# Minibinder mutants against a Paenibacillus DUF3898 protein

The target was a DUF3898 domain-containing protein from Paenibacillus.

Target sequence: MAWKTIFESEQLTLVVDQEKSSVMLETSSGGYRPRYVTLHWTPKELDTVIEALHKAKRELAGGNSGE

Starting binder: SIKEKVKELLGIVAEEPPSDSDVGAILDIRISRLSKLIAAGSPISISAAISLAEQLRDLIENNRGKFSEENVERFLNLLDEILRELRRERRRHQ

This is the structural model for those sequences.
Amino acid sequence: MAWKTIFESEQLTLVVDQEKSSVMLETSSGGYRPRYVTLHWTPKELDTVIEALHKAKRELAGGNSGE
Amino acid sequence: SIKEKVKELLGIVAEEPPSDSDVGAILDIRISRLSKLIAAGSPISISAAISLAEQLRDLIENNRGKFSEENVERFLNLLDEILRELRRERRRHQ
């Protein structure tokens, strides 16, 4: 198989396809009738998403200072 | 058992991946998710499993040309068996 699942949770699954040099993310809305959205990322797009997630984490750490 | 049938679905994808690797990956993701929903066994999880199995049927039907006809029939038969059992399970929670 060309793809490999590298992370699984109720909310999302992350898959790498080395042959296509792409990442697939599938999300689940949960609940009784979940809806699924599948996103495909190039390595460059993945880098952008990683940076956005790091930024979100930094924002959360700054918000915790108000406790 | 339902768990054995879901393992068989995963096995088909692994043994003979579809000609479109994106379809194969989506199948693998969703069948794995189906397995976890069945294992959780709550009314919400069973309802979600039914919805997902129905969506898997649609995915197979929409991608018939990417599989052998033998494997399409195997997928659909297994999914129909899984759906019948899940719907029976849902009724027991009502």

All structures and outcomes described here were computed, and none was measured experimentally.

## Contacts along the target's strands and loops

The first mutant of the starting binder combined Val13→Ile, Arg30→Tyr, Lys36→His and Ile44→Phe. Val13 had rested on target Trp3 and Ile44 on target Gly31 and Tyr32, while Arg30 and Lys36 formed salt bridges with target Glu26 and Glu8. The mutant was predicted to bind far more weakly, so the start remained the baseline, the best design so far. No reliable pose emerged, perhaps because both bridging charges were gone.

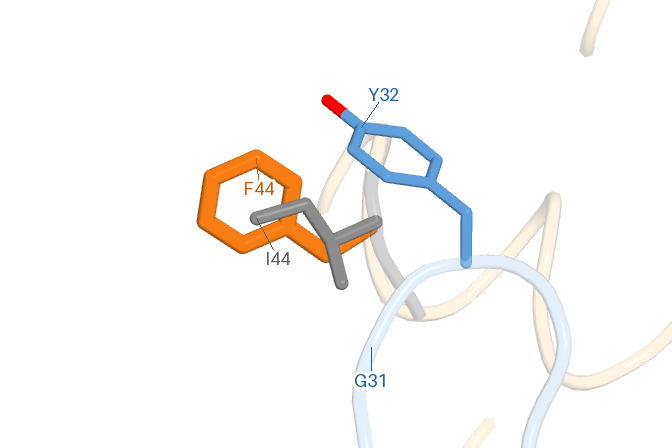
Ile44→Phe near target Gly31 and Tyr32, overlaid on the baseline pose, with the old side chain gray, the new one orange and target residues blue. Throughout, dashed lines are the polar contacts of just the one model drawn; only those that persist from model to model count as bonds in the text.

Ser21→Gly, Ala25→Phe, Asp28→Asn and Arg33→Lys came next. The first three positions had bordered target Trp3, and binder Arg33 had reached target Glu10, Thr13, Glu26 and Tyr36. This mutant underperformed badly in silico and could not be placed confidently. Phenylalanine may have crowded Trp3, and lysine offers fewer hydrogen bonds than arginine.

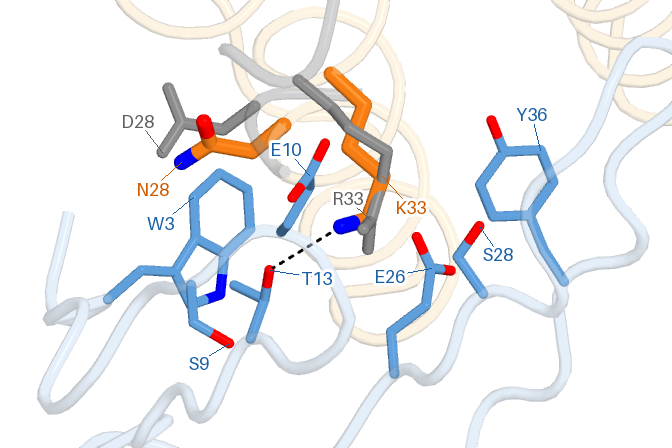
Arg33→Lys and Asp28→Asn, with target Trp3, Glu10, Thr13 and Glu26.

In the mutant with Ala14→Tyr, Pro43→Leu and Ile44→Lys, the original residues had respectively grazed target Met1, grazed target Tyr32, and lain against target Gly31 and Tyr32. It was superior by the score and became the baseline. Tyr14 now packed against Met1, Leu43 stayed marginal and Lys44 kept both contacts, although binder Ser47 lost its hydrogen bond to the Tyr32 backbone. The added packing plausibly helped, but no swap was tested alone.

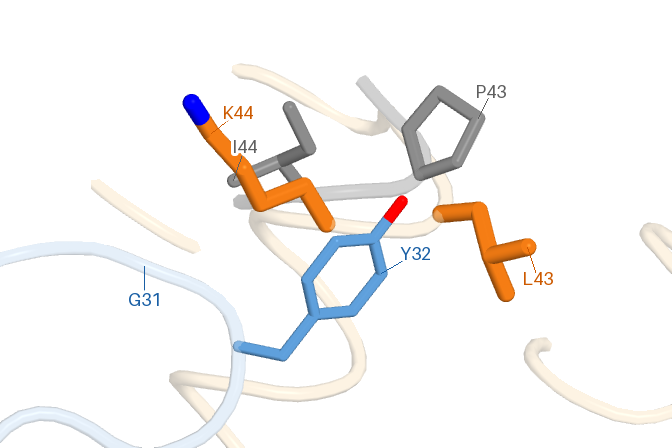
Ile44→Lys and Pro43→Leu beside target Gly31 and Tyr32.

Ala25→Glu altered a contact with target Trp3 and Met24, while Leu43→Glu and Lys44→Gly altered the residues by target Tyr32. Together they were predicted to destabilize the complex severely and were dropped. The pose was uncertain, but burying a carboxylate against two nonpolar side chains would probably be costly.

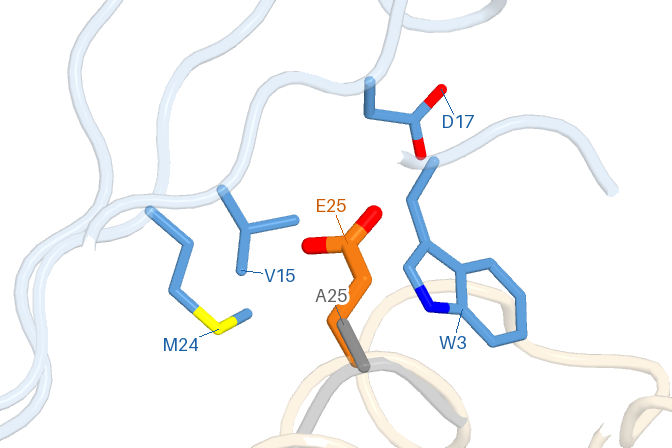
Ala25→Glu among target Trp3, Val15, Asp17 and Met24.

Another mutant joined Tyr14→Ile, Ser21→Asp and Arg30→Tyr. Tyr14 had covered target Met1, Ser21 had hydrogen-bonded to target Asp17 and Lys20, and Arg30 had paired with target Glu26. Much weaker binding was predicted, with no trustworthy pose, and the baseline stood. Besides the loss of arginine, repulsion between the new aspartate and Asp17 may have contributed.

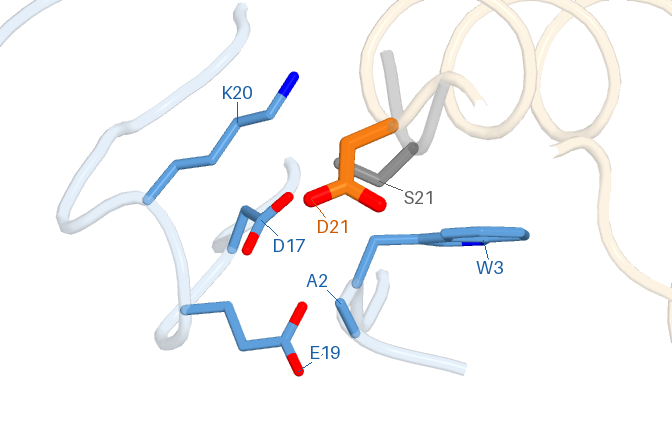
Ser21→Asp overlaid on the baseline pose, near target Trp3, Asp17 and Lys20.

## The strand face around target Glu26

Ala25→Thr, Ile29→Phe, Arg33→Tyr and Lys44→Asn were tested together. Ile29 had sat on target Thr13, Val15 and Glu26, with Ala25 by target Trp3, binder Arg33 bridging to Glu26 and Lys44 by target Tyr32. The mutant proved far inferior by the score and was discarded. Its placement was unresolved, though aromatic rings might fit poorly against these strands.

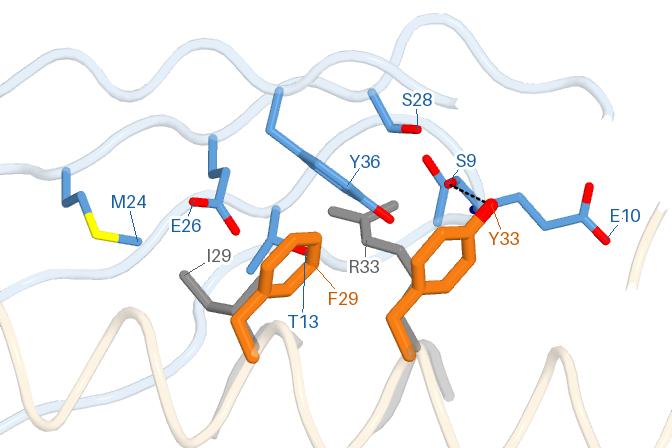
Arg33→Tyr and Ile29→Phe facing target Thr13, Met24, Glu26 and Tyr36.

Pro18→Thr, Arg30→Lys and Lys36→Gly replaced a glancing contact with target Trp3 and the partners of target Glu26 and Glu8. The combination strongly underperformed the baseline in silico and lacked a dependable pose. Lysine's charge at position 30 did not suffice here, although glycine also removed a salt bridge and may have loosened the helix.

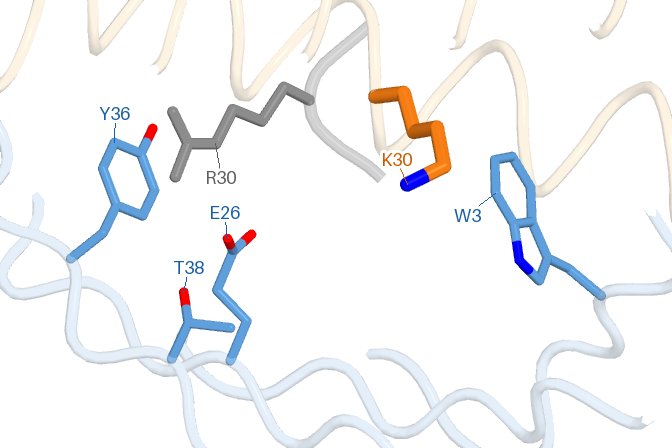
Arg30→Lys near target Glu26, Tyr36 and Thr38.

The next swaps were Asp22→Gln, Ile29→Val and Glu73→Arg. Asp22 had paired with target Lys20 and touched target Met24, but lay near the like-charged target Asp17. Ile29 had contacted target Thr13, Val15 and Glu26, and Glu73 had no steady partner. This mutant was predicted to bind more tightly and was carried forward. Gln22 packed against target Lys20 and His40, Val29 against Thr13, Met24 and Glu26, and binder Ile26 against target Thr38, while Arg73 made no lasting contact. Relief of the repulsion with Asp17 may have outweighed the lost salt bridge.

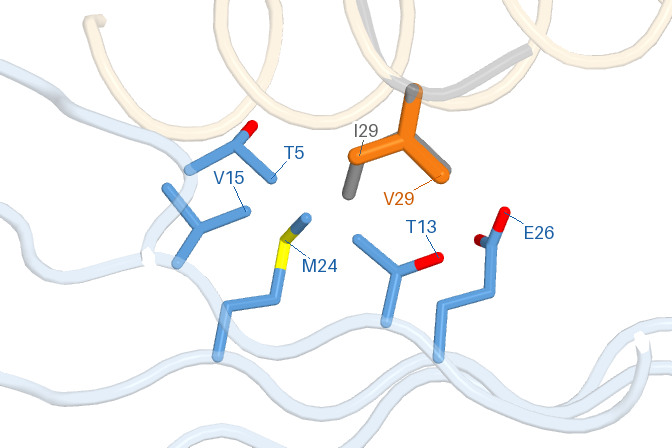
Ile29→Val over target Thr13, Val15, Met24 and Glu26.

Ile26→Val shortened a side chain lying on target Met24 and Thr38, and Arg30→Asn and Arg33→Asn replaced both arginines paired with target Glu26. A large destabilization of the complex was predicted, leaving the baseline in place. No credible pose was found, and short, neutral asparagines presumably could not satisfy the glutamate.

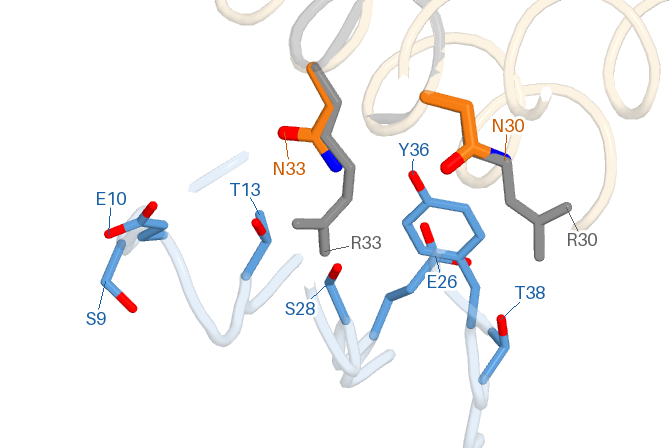
Arg33→Asn and Arg30→Asn overlaid on the baseline pose, near target Glu26, Tyr36 and Thr38.

Tyr14→Ile and Gly24→Tyr accompanied Arg30→Thr. Tyr14 had touched target Met1, Gly24 had brushed target Trp3, and Arg30 had bonded to target Glu26 and Thr38. By the score the mutant was greatly inferior, and it was set aside. The pose was unreliable, but threonine probably lacked the reach and charge for Glu26.

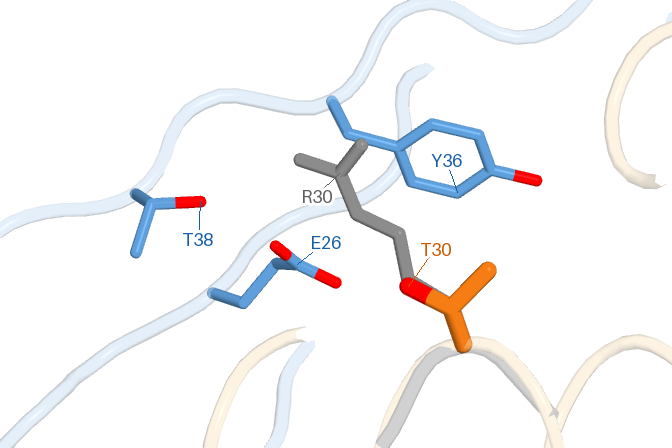
Arg30→Thr overlaid on the baseline pose, with target Glu26, Tyr36 and Thr38.

## Target Tyr32 to Tyr36 and the neighboring strands

Arg33→Gly, Ala48→Tyr and Leu52→Glu were then combined. Binder Arg33 had engaged target Glu26 and Tyr36, and Leu52 had also leaned on Tyr36. Ala48 had touched target Pro34 and formed a backbone hydrogen bond with target Tyr32. Predicted binding was far weaker, with no settled pose, so the baseline stayed. A bulky residue at position 48 may have kept the backbones apart, compounding the loss of arginine.

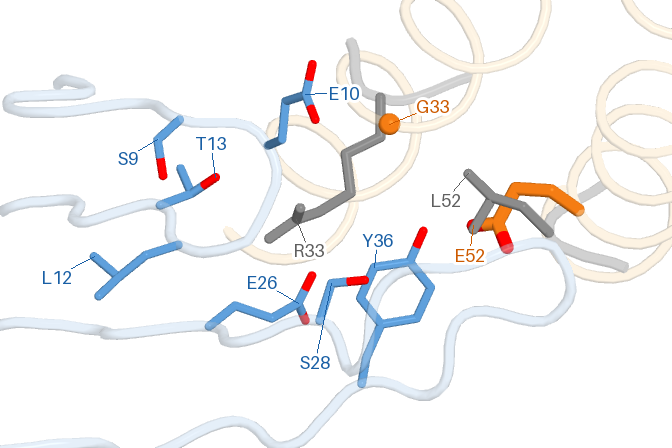
Arg33→Gly and Leu52→Glu near target Glu26 and Tyr36.

A further mutant carried Ser35→Ile, Leu37→Asn, Leu52→Ser and Arg88→Glu. Only Leu52 had made a steady contact, with target Tyr36. The mutant outperformed the baseline in silico and replaced it. Ser52 hydrogen-bonded to Tyr36, the other three stayed off the target, and binder Ser51 met target Arg33. Binder Arg33 gained a hydrogen bond to target Thr13 but lost its Glu26 salt bridge and Tyr36 packing. A small hydroxyl may suit Tyr36, though indirect effects of the other swaps could not be excluded.

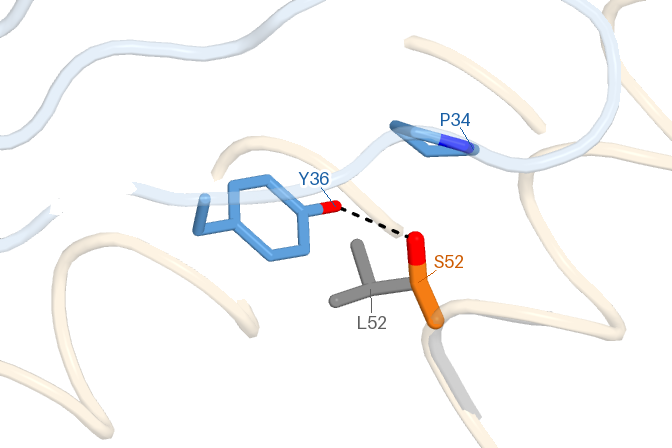
Leu52→Ser beside target Pro34 and Tyr36.

Tyr14→Ala, Asp28→Ile, Lys44→Arg and Ala48→Arg followed. Tyr14 had contacted target Met1, Asp28 had hydrogen-bonded to target Trp3, and the other two had lined the target loop around Tyr32. The swaps were predicted to destabilize the complex greatly and were not kept. With the pose in doubt, lost contacts at Met1 and Trp3 and crowding at position 48 were all possible causes.

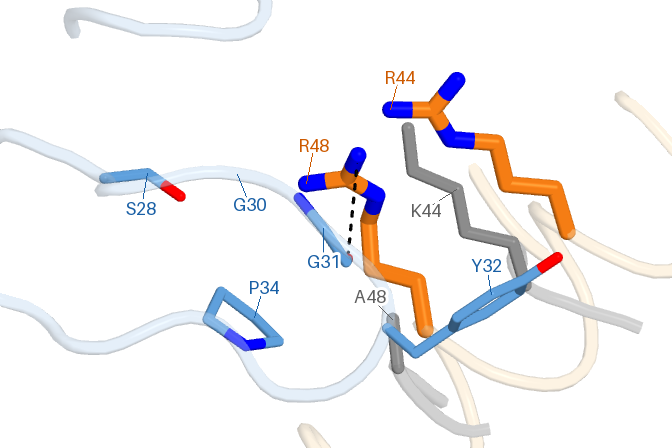
Ala48→Arg and Lys44→Arg along target Gly31, Tyr32 and Pro34.

Pro18→Lys, Val29→Met and Gln55→His changed a faint contact with target Trp3, a contact with target Thr13, and a residue that touched target Tyr36 and bonded to the target Pro34 backbone. The mutant underperformed by a wide margin in silico and was rejected. No convincing pose resulted; methionine may have been too long, or histidine unable to keep glutamine's bond.

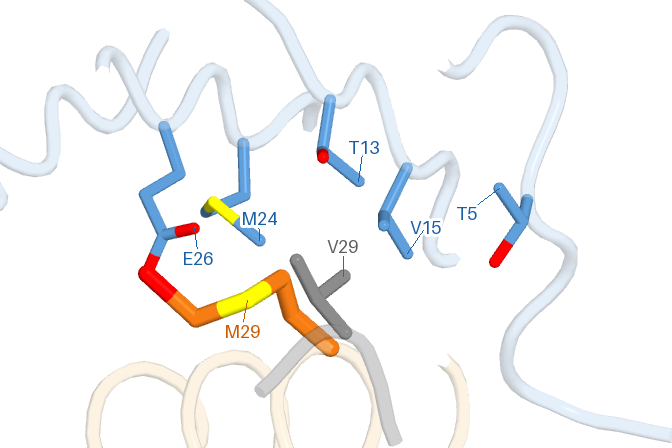
Val29→Met facing target Thr13, Val15, Met24 and Glu26.

Arg30→Ala, Arg33→Lys and Lys44→Glu were introduced together. Arg30 had contacted target Glu26 and Tyr36, binder Arg33 had bonded to target Thr13 and the Glu10 backbone, and Lys44 had rested on target Gly31 and Tyr32. The mutant was predicted to bind much more weakly, and the baseline held. The pose was again indeterminate, possibly because alanine removed the remaining salt bridge to Glu26.

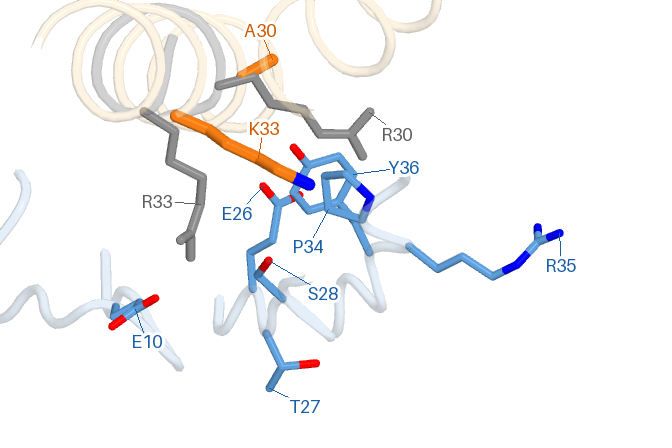
Arg33→Lys and Arg30→Ala overlaid on the baseline pose, near target Glu10, Glu26 and Tyr36.

Ala48→Trp, Ser51→Gln and Ser52→Tyr enlarged small residues that had met, respectively, target Tyr32 and Pro34, target Arg33, and target Tyr36. This mutant was far inferior by the score and was abandoned. Trp48 touched target Gly31, Gln51 touched Tyr32, and Tyr52 touched Pro34 and Tyr36. However, the backbone bond at position 48, the hydrogen bond at 52 and Lys44's loop contacts disappeared, suggesting that the added bulk displaced the helix.

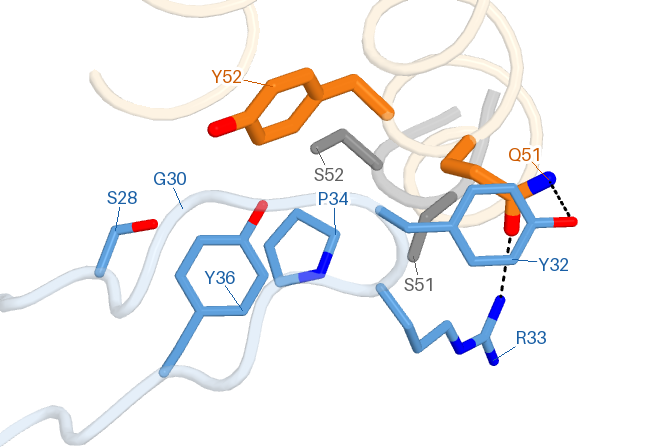
Ser51→Gln and Ser52→Tyr near target Tyr32, Arg33, Pro34 and Tyr36.

## The surface around target Trp3

Ala25→Pro, Asp28→Glu and Lys44→Glu altered residues that had contacted, in turn, target Trp3 and Met24, Trp3 again, and target Gly31 and Tyr32. The mutant underperformed in silico and was not adopted. Pro25 and Glu44 kept their contacts, while Glu28 kept the hydrogen bond to Trp3 but lost the packing. Binder Asp20 and Gln22 lost target Lys20, and binder Ser21 lost target Asp17, perhaps because proline distorted the start of their helix.

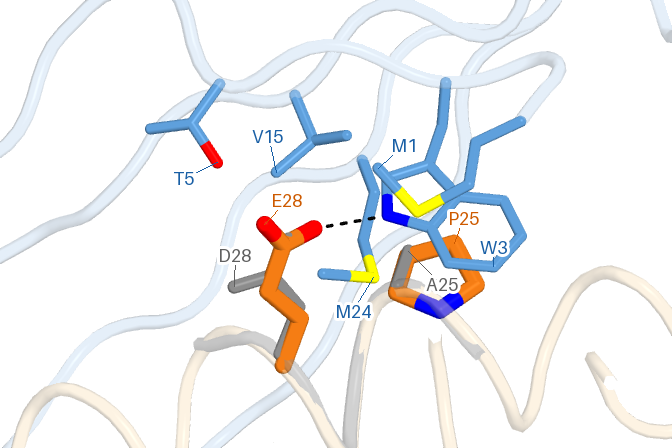
Ala25→Pro and Asp28→Glu beside target Trp3 and Met24.

## The resulting design

The best design was the baseline established by Ser35→Ile, Leu37→Asn, Leu52→Ser and Arg88→Glu. It retained Ala14→Tyr, Pro43→Leu, Ile44→Lys, Asp22→Gln, Ile29→Val and Glu73→Arg. It was predicted to bind far more tightly than the start, with a confidently modelled interface.

Final binder: SIKEKVKELLGIVYEEPPSDSQVGAILDVRISRLIKNIAAGSLKSISAAISSAEQLRDLIENNRGKFSEENVRRFLNLLDEILRELREERRRHQ

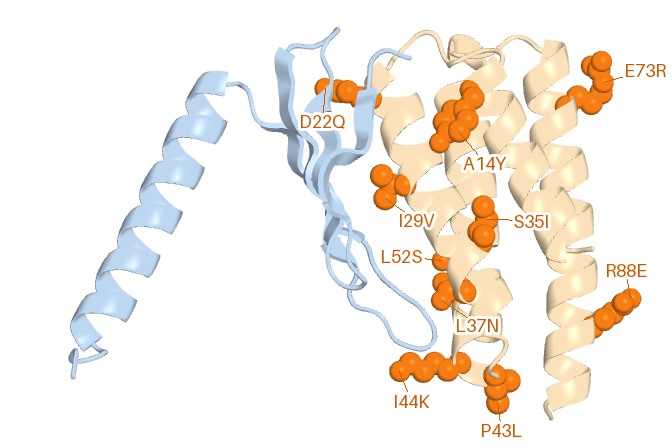
The final complex, with the target pale blue, the binder pale orange and side chains differing from the start as orange spheres.

Because every mutant combined swaps, preferences at single positions remained inferences. The predictions favored surrounding target Trp3 with nonpolar Val13, Pro17 and Ala25 and a hydrogen-bonding Asp28, with Tyr14 on target Met1. They favored neutral Gln22 near target Asp17 and Lys20, and branched aliphatic residues at 26 and 29 over the strands. Target Glu26, Thr13 and Glu8 were served by binder Arg30, Arg33 and Lys36, and every mutant replacing one of these fared much worse.

Along target Gly31 to Tyr36, the predictions favored Lys44 for packing, small residues at 48, 51 and 52, and hydrogen bonds from Ser52, Gln55 and the Ala48 backbone. They argued against bulk at 25 or 48, proline or charge at 25, acidic residues at 21 or 22 near target Asp17, and loss of either binder arginine at 30 or 33.